The target was restriction endonuclease subunit S from bacteria, possibly a single domain of it.

Target sequence: MFGDEKRYPSKSIAEVANICRGASPRPISDYLTEDVNGVNWIKIGDISIDDIYVTHTAEKITKEGAKKSRYVTPGDFILSNSMSFGRPYILGIEGCVHDGWLIISDYQESLNTLFFYYELRANQVQSQFNALANGTTVENLNTDLVKGVNIIVPSIELQNEFADYAQFCDKLKFEVQKLVKNHLKYIYI

Starting minibinder sequence: MSEEERRLFDESLREEIRALLVRELEQYAARKDSPAFALFVYVLIDVIVDEYIEAYIGSGFFREFR

All structures and effects on binding described here were computed, and none was measured.

The first step, L21V + I48V + F65Y, left predicted binding about the same. The mutations shortened a binder side chain in each of helices 1 and 2 and added a hydroxyl near the C-terminus. Neither sequence could be placed reliably on the target, so no contacts could be compared. The starting sequence remained the working design.

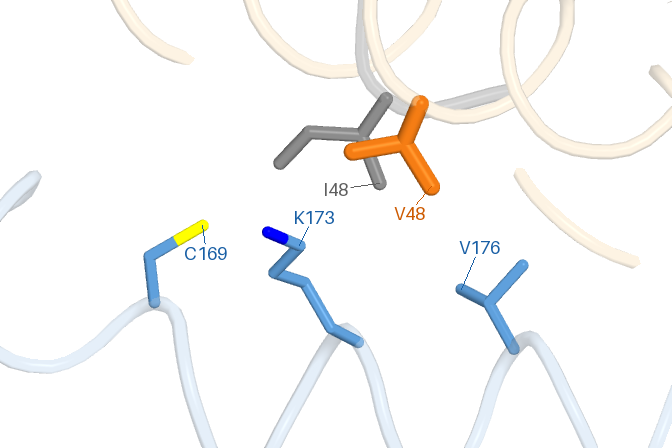
I48V near target Cys169, Lys173 and Val176, with the old side chain in gray, the new one in orange and target residues in blue. Here and below, any dashes link polar atoms that lie close in one sampled model; the text counts only contacts that most of the models share.

A55G, in binder helix 2, was predicted to boost binding and was adopted. The binder now had a well-defined position on the target, although Gly55 itself made no lasting contact. Removing the methyl group may have let the end of the helix adjust, but the contacts did not establish a cause.

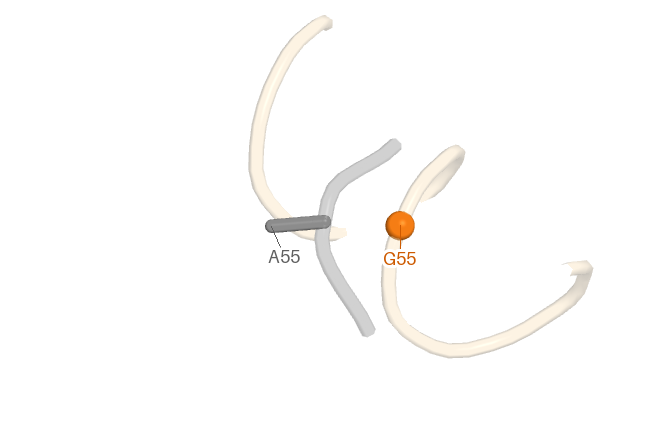
A55G, with the old binder laid onto the new pose and no target residue close enough to draw.

F62W made little computed difference and was not kept. In the binder's C-terminal loop, tryptophan lay against target Leu184 and Tyr188 just as phenylalanine had, so the larger ring found no new partner. Binder Leu39 lost contact with target Ile152.

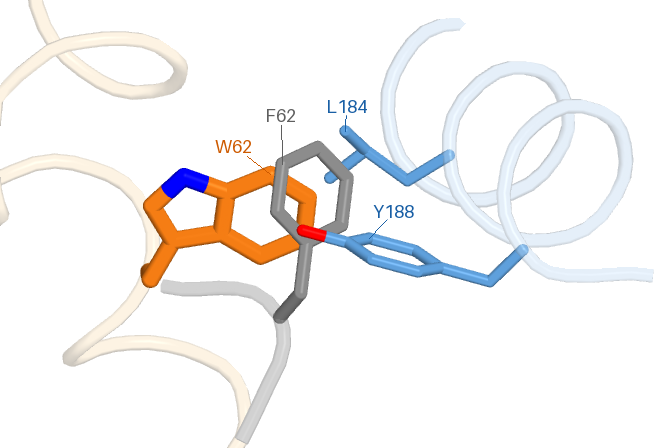
F62W beside target Leu184 and Tyr188, with the old binder laid onto the new pose.

D46E was expected to hurt binding and was rejected. Asp46 in binder helix 2 had rested against target Asn123, whereas glutamate only grazed it. Binder Leu39 again lost target Ile152, and new packing by binder Ala36, Leu44 and Ile48 did not compensate. With the charge unchanged, the shorter side chain seemed the better fit.

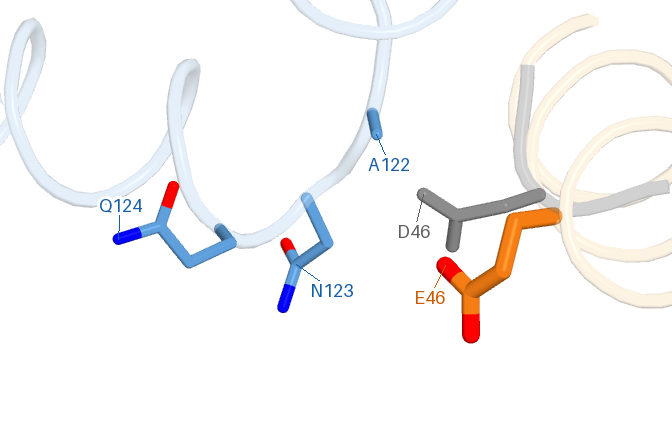
D46E near target Ala122, Asn123 and Gln124.

E16I + A30Y was computed to be strongly unfavorable and was discarded. Glu16 in binder helix 1 had packed against and hydrogen-bonded to target His183, while the backbone of binder loop residue Ala30 had bonded to target Tyr165. The variant no longer settled into a reliable binding position. Isoleucine could not supply the first bond, and tyrosine may have crowded the loop, but their effects were not separated.

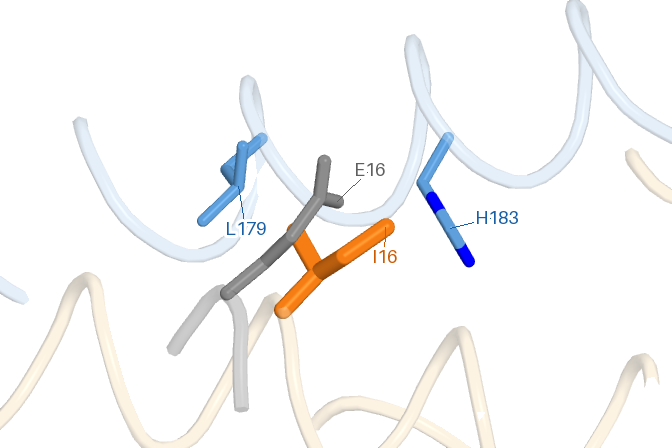
E16I near target Leu179 and His183, with the variant laid onto the earlier design's pose.

With L20H + Y56M, the binder was predicted to bind more tightly, and both mutations entered the working design. In binder helix 1, Leu20 had touched target Glu175, Val176 and Leu179. Histidine kept Leu179 and hydrogen-bonded to Glu175, plausibly a better match for an acidic neighbor. In helix 2, flexible Met56 retained target Val180 and exchanged Leu184 for Gln177. Binder Glu24 and Leu25 also gained packing on target Phe168 and Tyr165, respectively, although Glu24 now lay near the like-charged Glu175. Neither mutation could be credited alone.

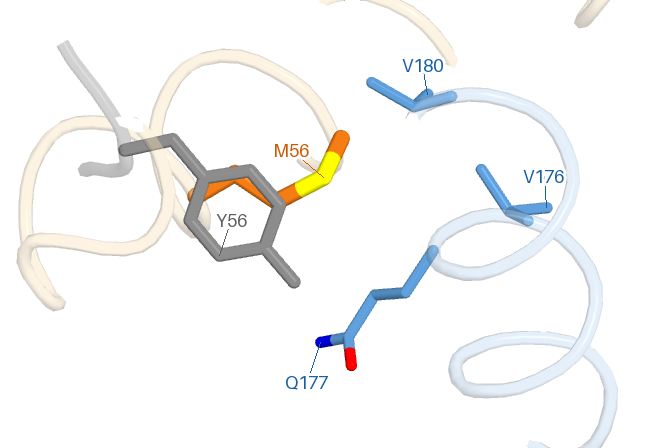
Y56M beside target Val176, Gln177 and Val180, with the old binder laid onto the new pose.

The charge reversal E51R was roughly neutral by the score and was not retained. Glu51 in binder helix 2 had formed a salt bridge with target Arg121 and hydrogen bonds with Tyr117 and Tyr118. Arginine kept the Tyr118 bond, formed a salt bridge with target Asp170 and reached the backbone of target Asp50, but sat close to the positive Arg121. Gains and losses apparently canceled at a site offering partners of both charges.

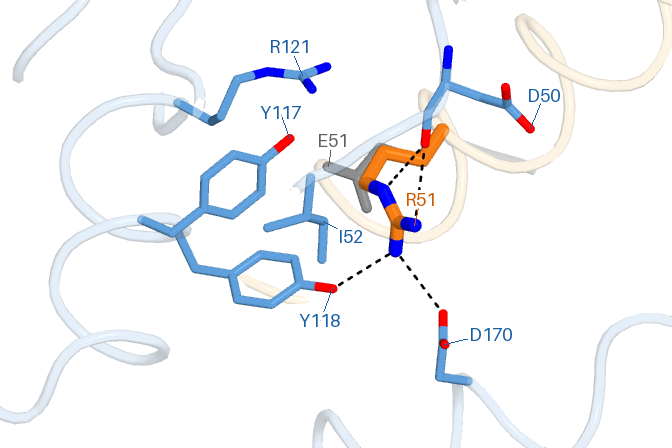
E51R among target Asp50, Ile52, Tyr117, Tyr118, Arg121 and Asp170.

L44I was expected to help and was carried forward. In binder helix 2, isoleucine preserved the packing on target Tyr118, Ala122 and Phe162 and added Phe2. Binder Leu39 gained target Phe162, while binder Ile48 lost target Ala166. Branching nearer the backbone probably suited the shape of this largely aromatic patch.

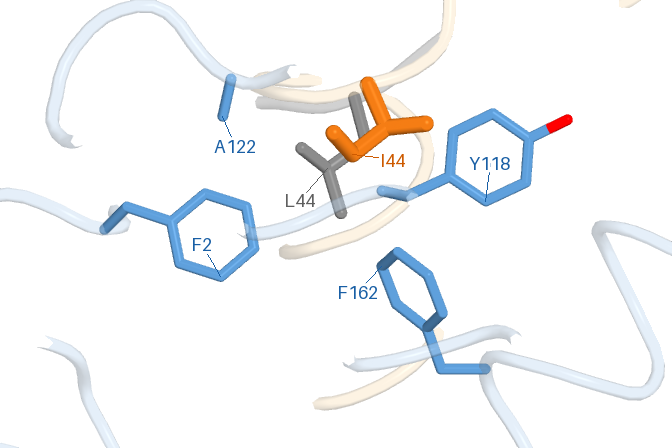
L44I against target Phe2, Tyr118, Ala122 and Phe162.

L25F + P35E was far inferior by the score and was dropped. Phe25 in binder helix 1 touched the same target residues as leucine had: Tyr165, Phe168 and Cys169. In helix 2, Pro35 had only brushed target Tyr8 and Leu158, whereas glutamate packed on Leu158 and formed a salt bridge with target Arg7. However, binder Tyr28 lost its hydrogen bond and packing with target Asp164, and binder Glu24 lost target Phe168.

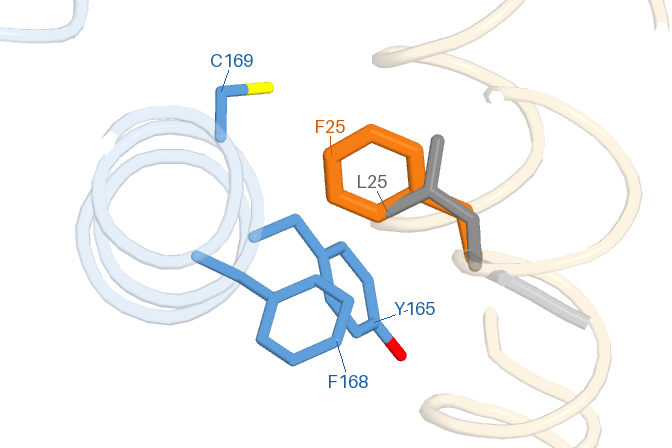
L25F, made together with P35E, beside target Tyr165, Phe168 and Cys169.

L25F alone was also predicted to diminish binding sharply, leaving the working design unchanged. The ring kept target Phe168 and Cys169 but traded Tyr165 for Leu172. Binder Tyr28 and Glu24 suffered the same losses as before, despite new contacts by binder Ser34 and Tyr52. This mutation was therefore sufficient for a large penalty, probably because its bulk displaced neighboring parts of helix 1 from the target.

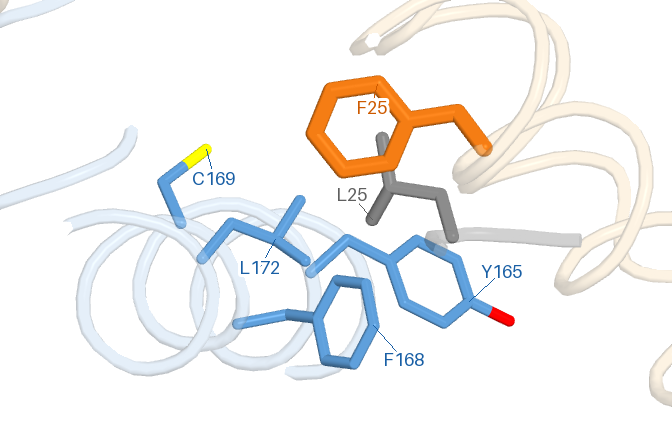
L25F beside target Tyr165, Phe168, Cys169 and Leu172.

Predicted binding barely changed with F37Y, which was set aside. Either ring in binder helix 2 packed against target Tyr165, and the added hydroxyl found no hydrogen-bond partner on the target.

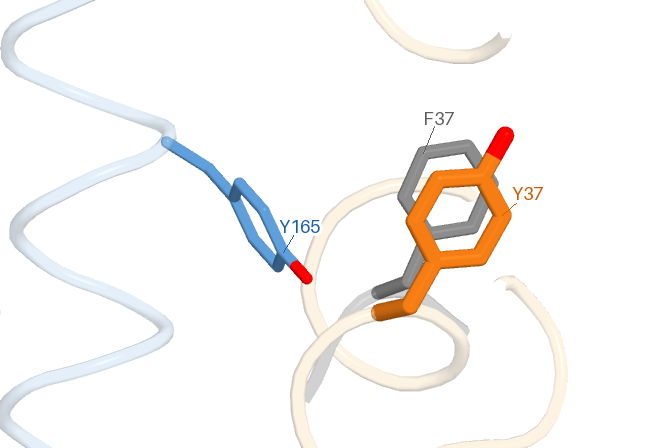
F37Y next to target Tyr165.

S34Y was computed to be highly unfavorable and was rejected. Ser34, in the loop between the binder's helices, had hydrogen-bonded to target Glu161. With tyrosine there, no dependable arrangement of the complex emerged. A large ring probably could not fit where the small serine placed its hydroxyl.

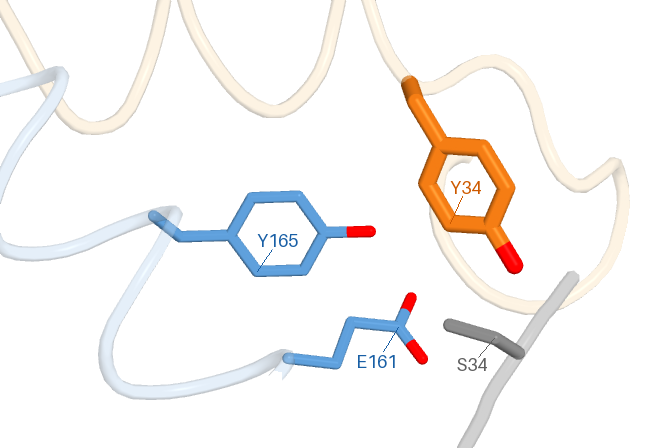
S34Y near target Glu161 and Tyr165, with the variant laid onto the earlier design's pose.

The variant E24D + V43A + Y52K was predicted to bind more weakly and was not pursued. Binder Asp24 gave up packing on target Phe168 and Leu172 for a hydrogen bond to Tyr165, and remained near the negative Glu175. In helix 2, Ala43 lost valine's contact with target Phe2 and only skimmed Gln124. Binder Tyr52 had bonded to the backbone of target Cys169 and packed on Lys173 and Val176, whereas lysine bonded only to the backbone of Ala166. The binder shifted, gaining contacts around target Glu161 and Phe162 but losing helix 1 contacts with Phe168, Val180 and His183. Reduced packing was a plausible cause, though no single mutation could be blamed.

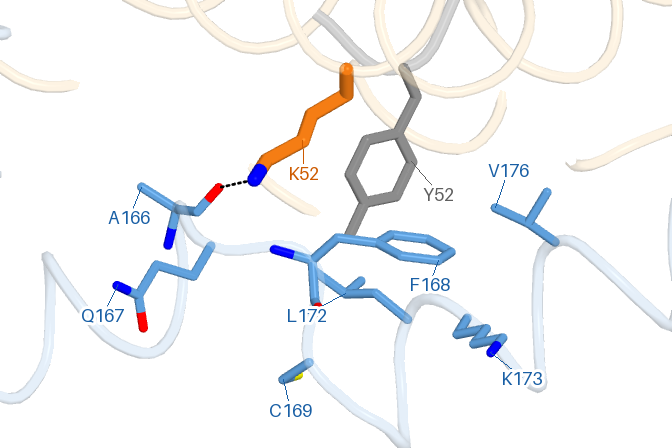
Y52K near target Ala166, Gln167, Phe168, Cys169, Leu172, Lys173 and Val176.

P35K + F37Y was expected to hurt binding and was discarded. Binder Lys35 made only glancing contact with target Leu158 and Glu161, while binder Tyr37 stayed on target Tyr165. Binder Glu54 gained a salt bridge with target Arg121, but binder Tyr28 lost target Asp164 and binder Leu21 lost target Leu172. Since F37Y alone had been neutral, P35K was the likelier cause, perhaps because proline helped shape the start of helix 2.

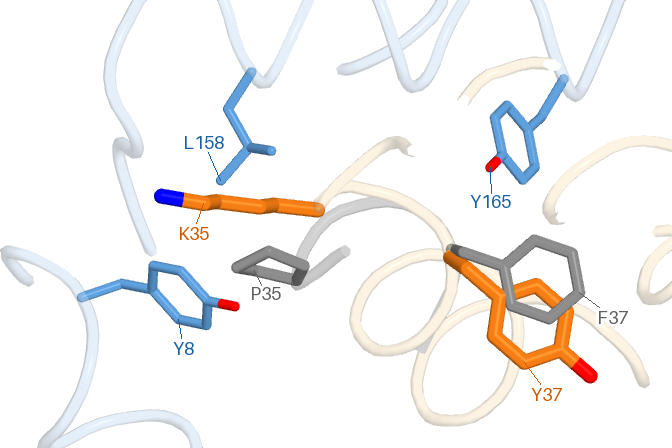
P35K + F37Y near target Tyr8, Leu158 and Tyr165.

V22K + E24R + L39W was superior by the score and became the working design. In binder helix 1, position 22 had no persistent target contact as either valine or lysine. Arg24 preserved packing on target Phe168 and Leu172 and replaced the like-charge pairing with Glu175 by a salt bridge. In helix 2, Trp39 kept target Phe2, Phe115 and Phe162 and extended to Glu119, while binder Ala36 gained Phe162. Charge complementarity and fuller packing could both have contributed, but the mutations were not tried separately.

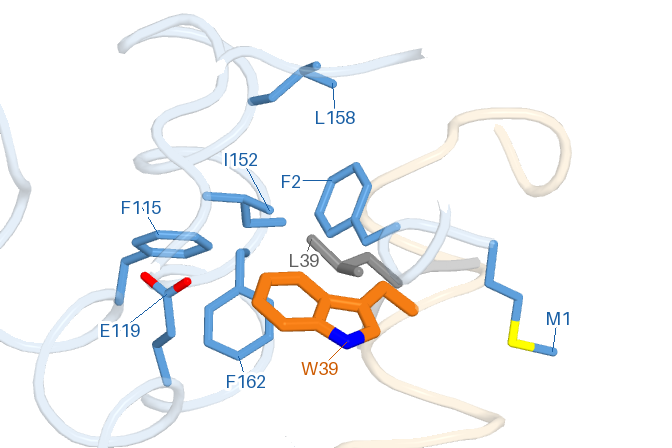
L39W among target Met1, Phe2, Phe115, Glu119, Ile152, Leu158 and Phe162.

The best design overall carried L20H + V22K + E24R + L39W + L44I + A55G + Y56M. It was far superior to the start by the score, and its interface was modelled with confidence.

Final sequence: MSEEERRLFDESLREEIRAHLKRRLEQYAARKDSPAFAWFVYVIIDVIVDEYIEGMIGSGFFREFR

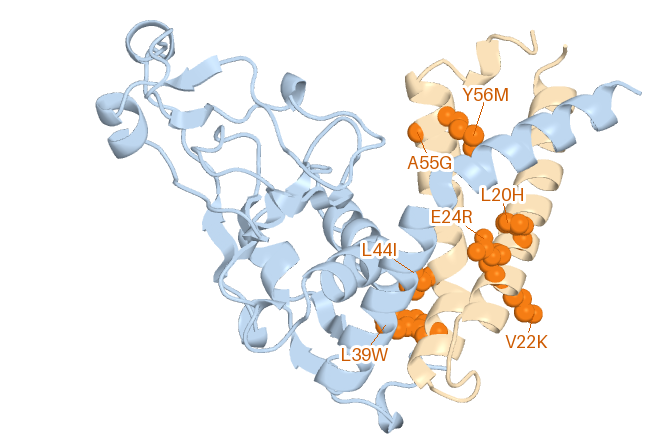
The final complex, with the target in pale blue, the binder in pale orange and side chains that differ from the start as orange spheres.

Overall, the predictions favored a binder that covered the target helix from Leu158 to Tyr188 with nonpolar side chains. Binder Leu25, Phe37 and Phe40 lay around target Tyr165, while binder Trp39 and Ile44 met the aromatic patch around target Phe162. Binder Leu13, Ile17, Met56, Phe61 and Phe62 gathered on target Val180, and binder Phe65 reached target Leu184 and Tyr188.

Among polar contacts, the favored designs set binder His20 and a long, positive Arg24 against target Glu175. They retained hydrogen bonds from binder Glu16, Tyr28, Ser34 and Tyr52 to target His183, Asp164, Glu161 and the Cys169 backbone, respectively. They also had glycine at binder position 55, whereas position 51 tolerated either charge. The predictions argued against large rings at binder positions 25 and 34, against lengthening Asp46 and, less certainly, against replacing Glu16 or Pro35. Every variant that lost the bond between binder Tyr28 and target Asp164 was predicted to bind more weakly, even when it gained a salt bridge elsewhere.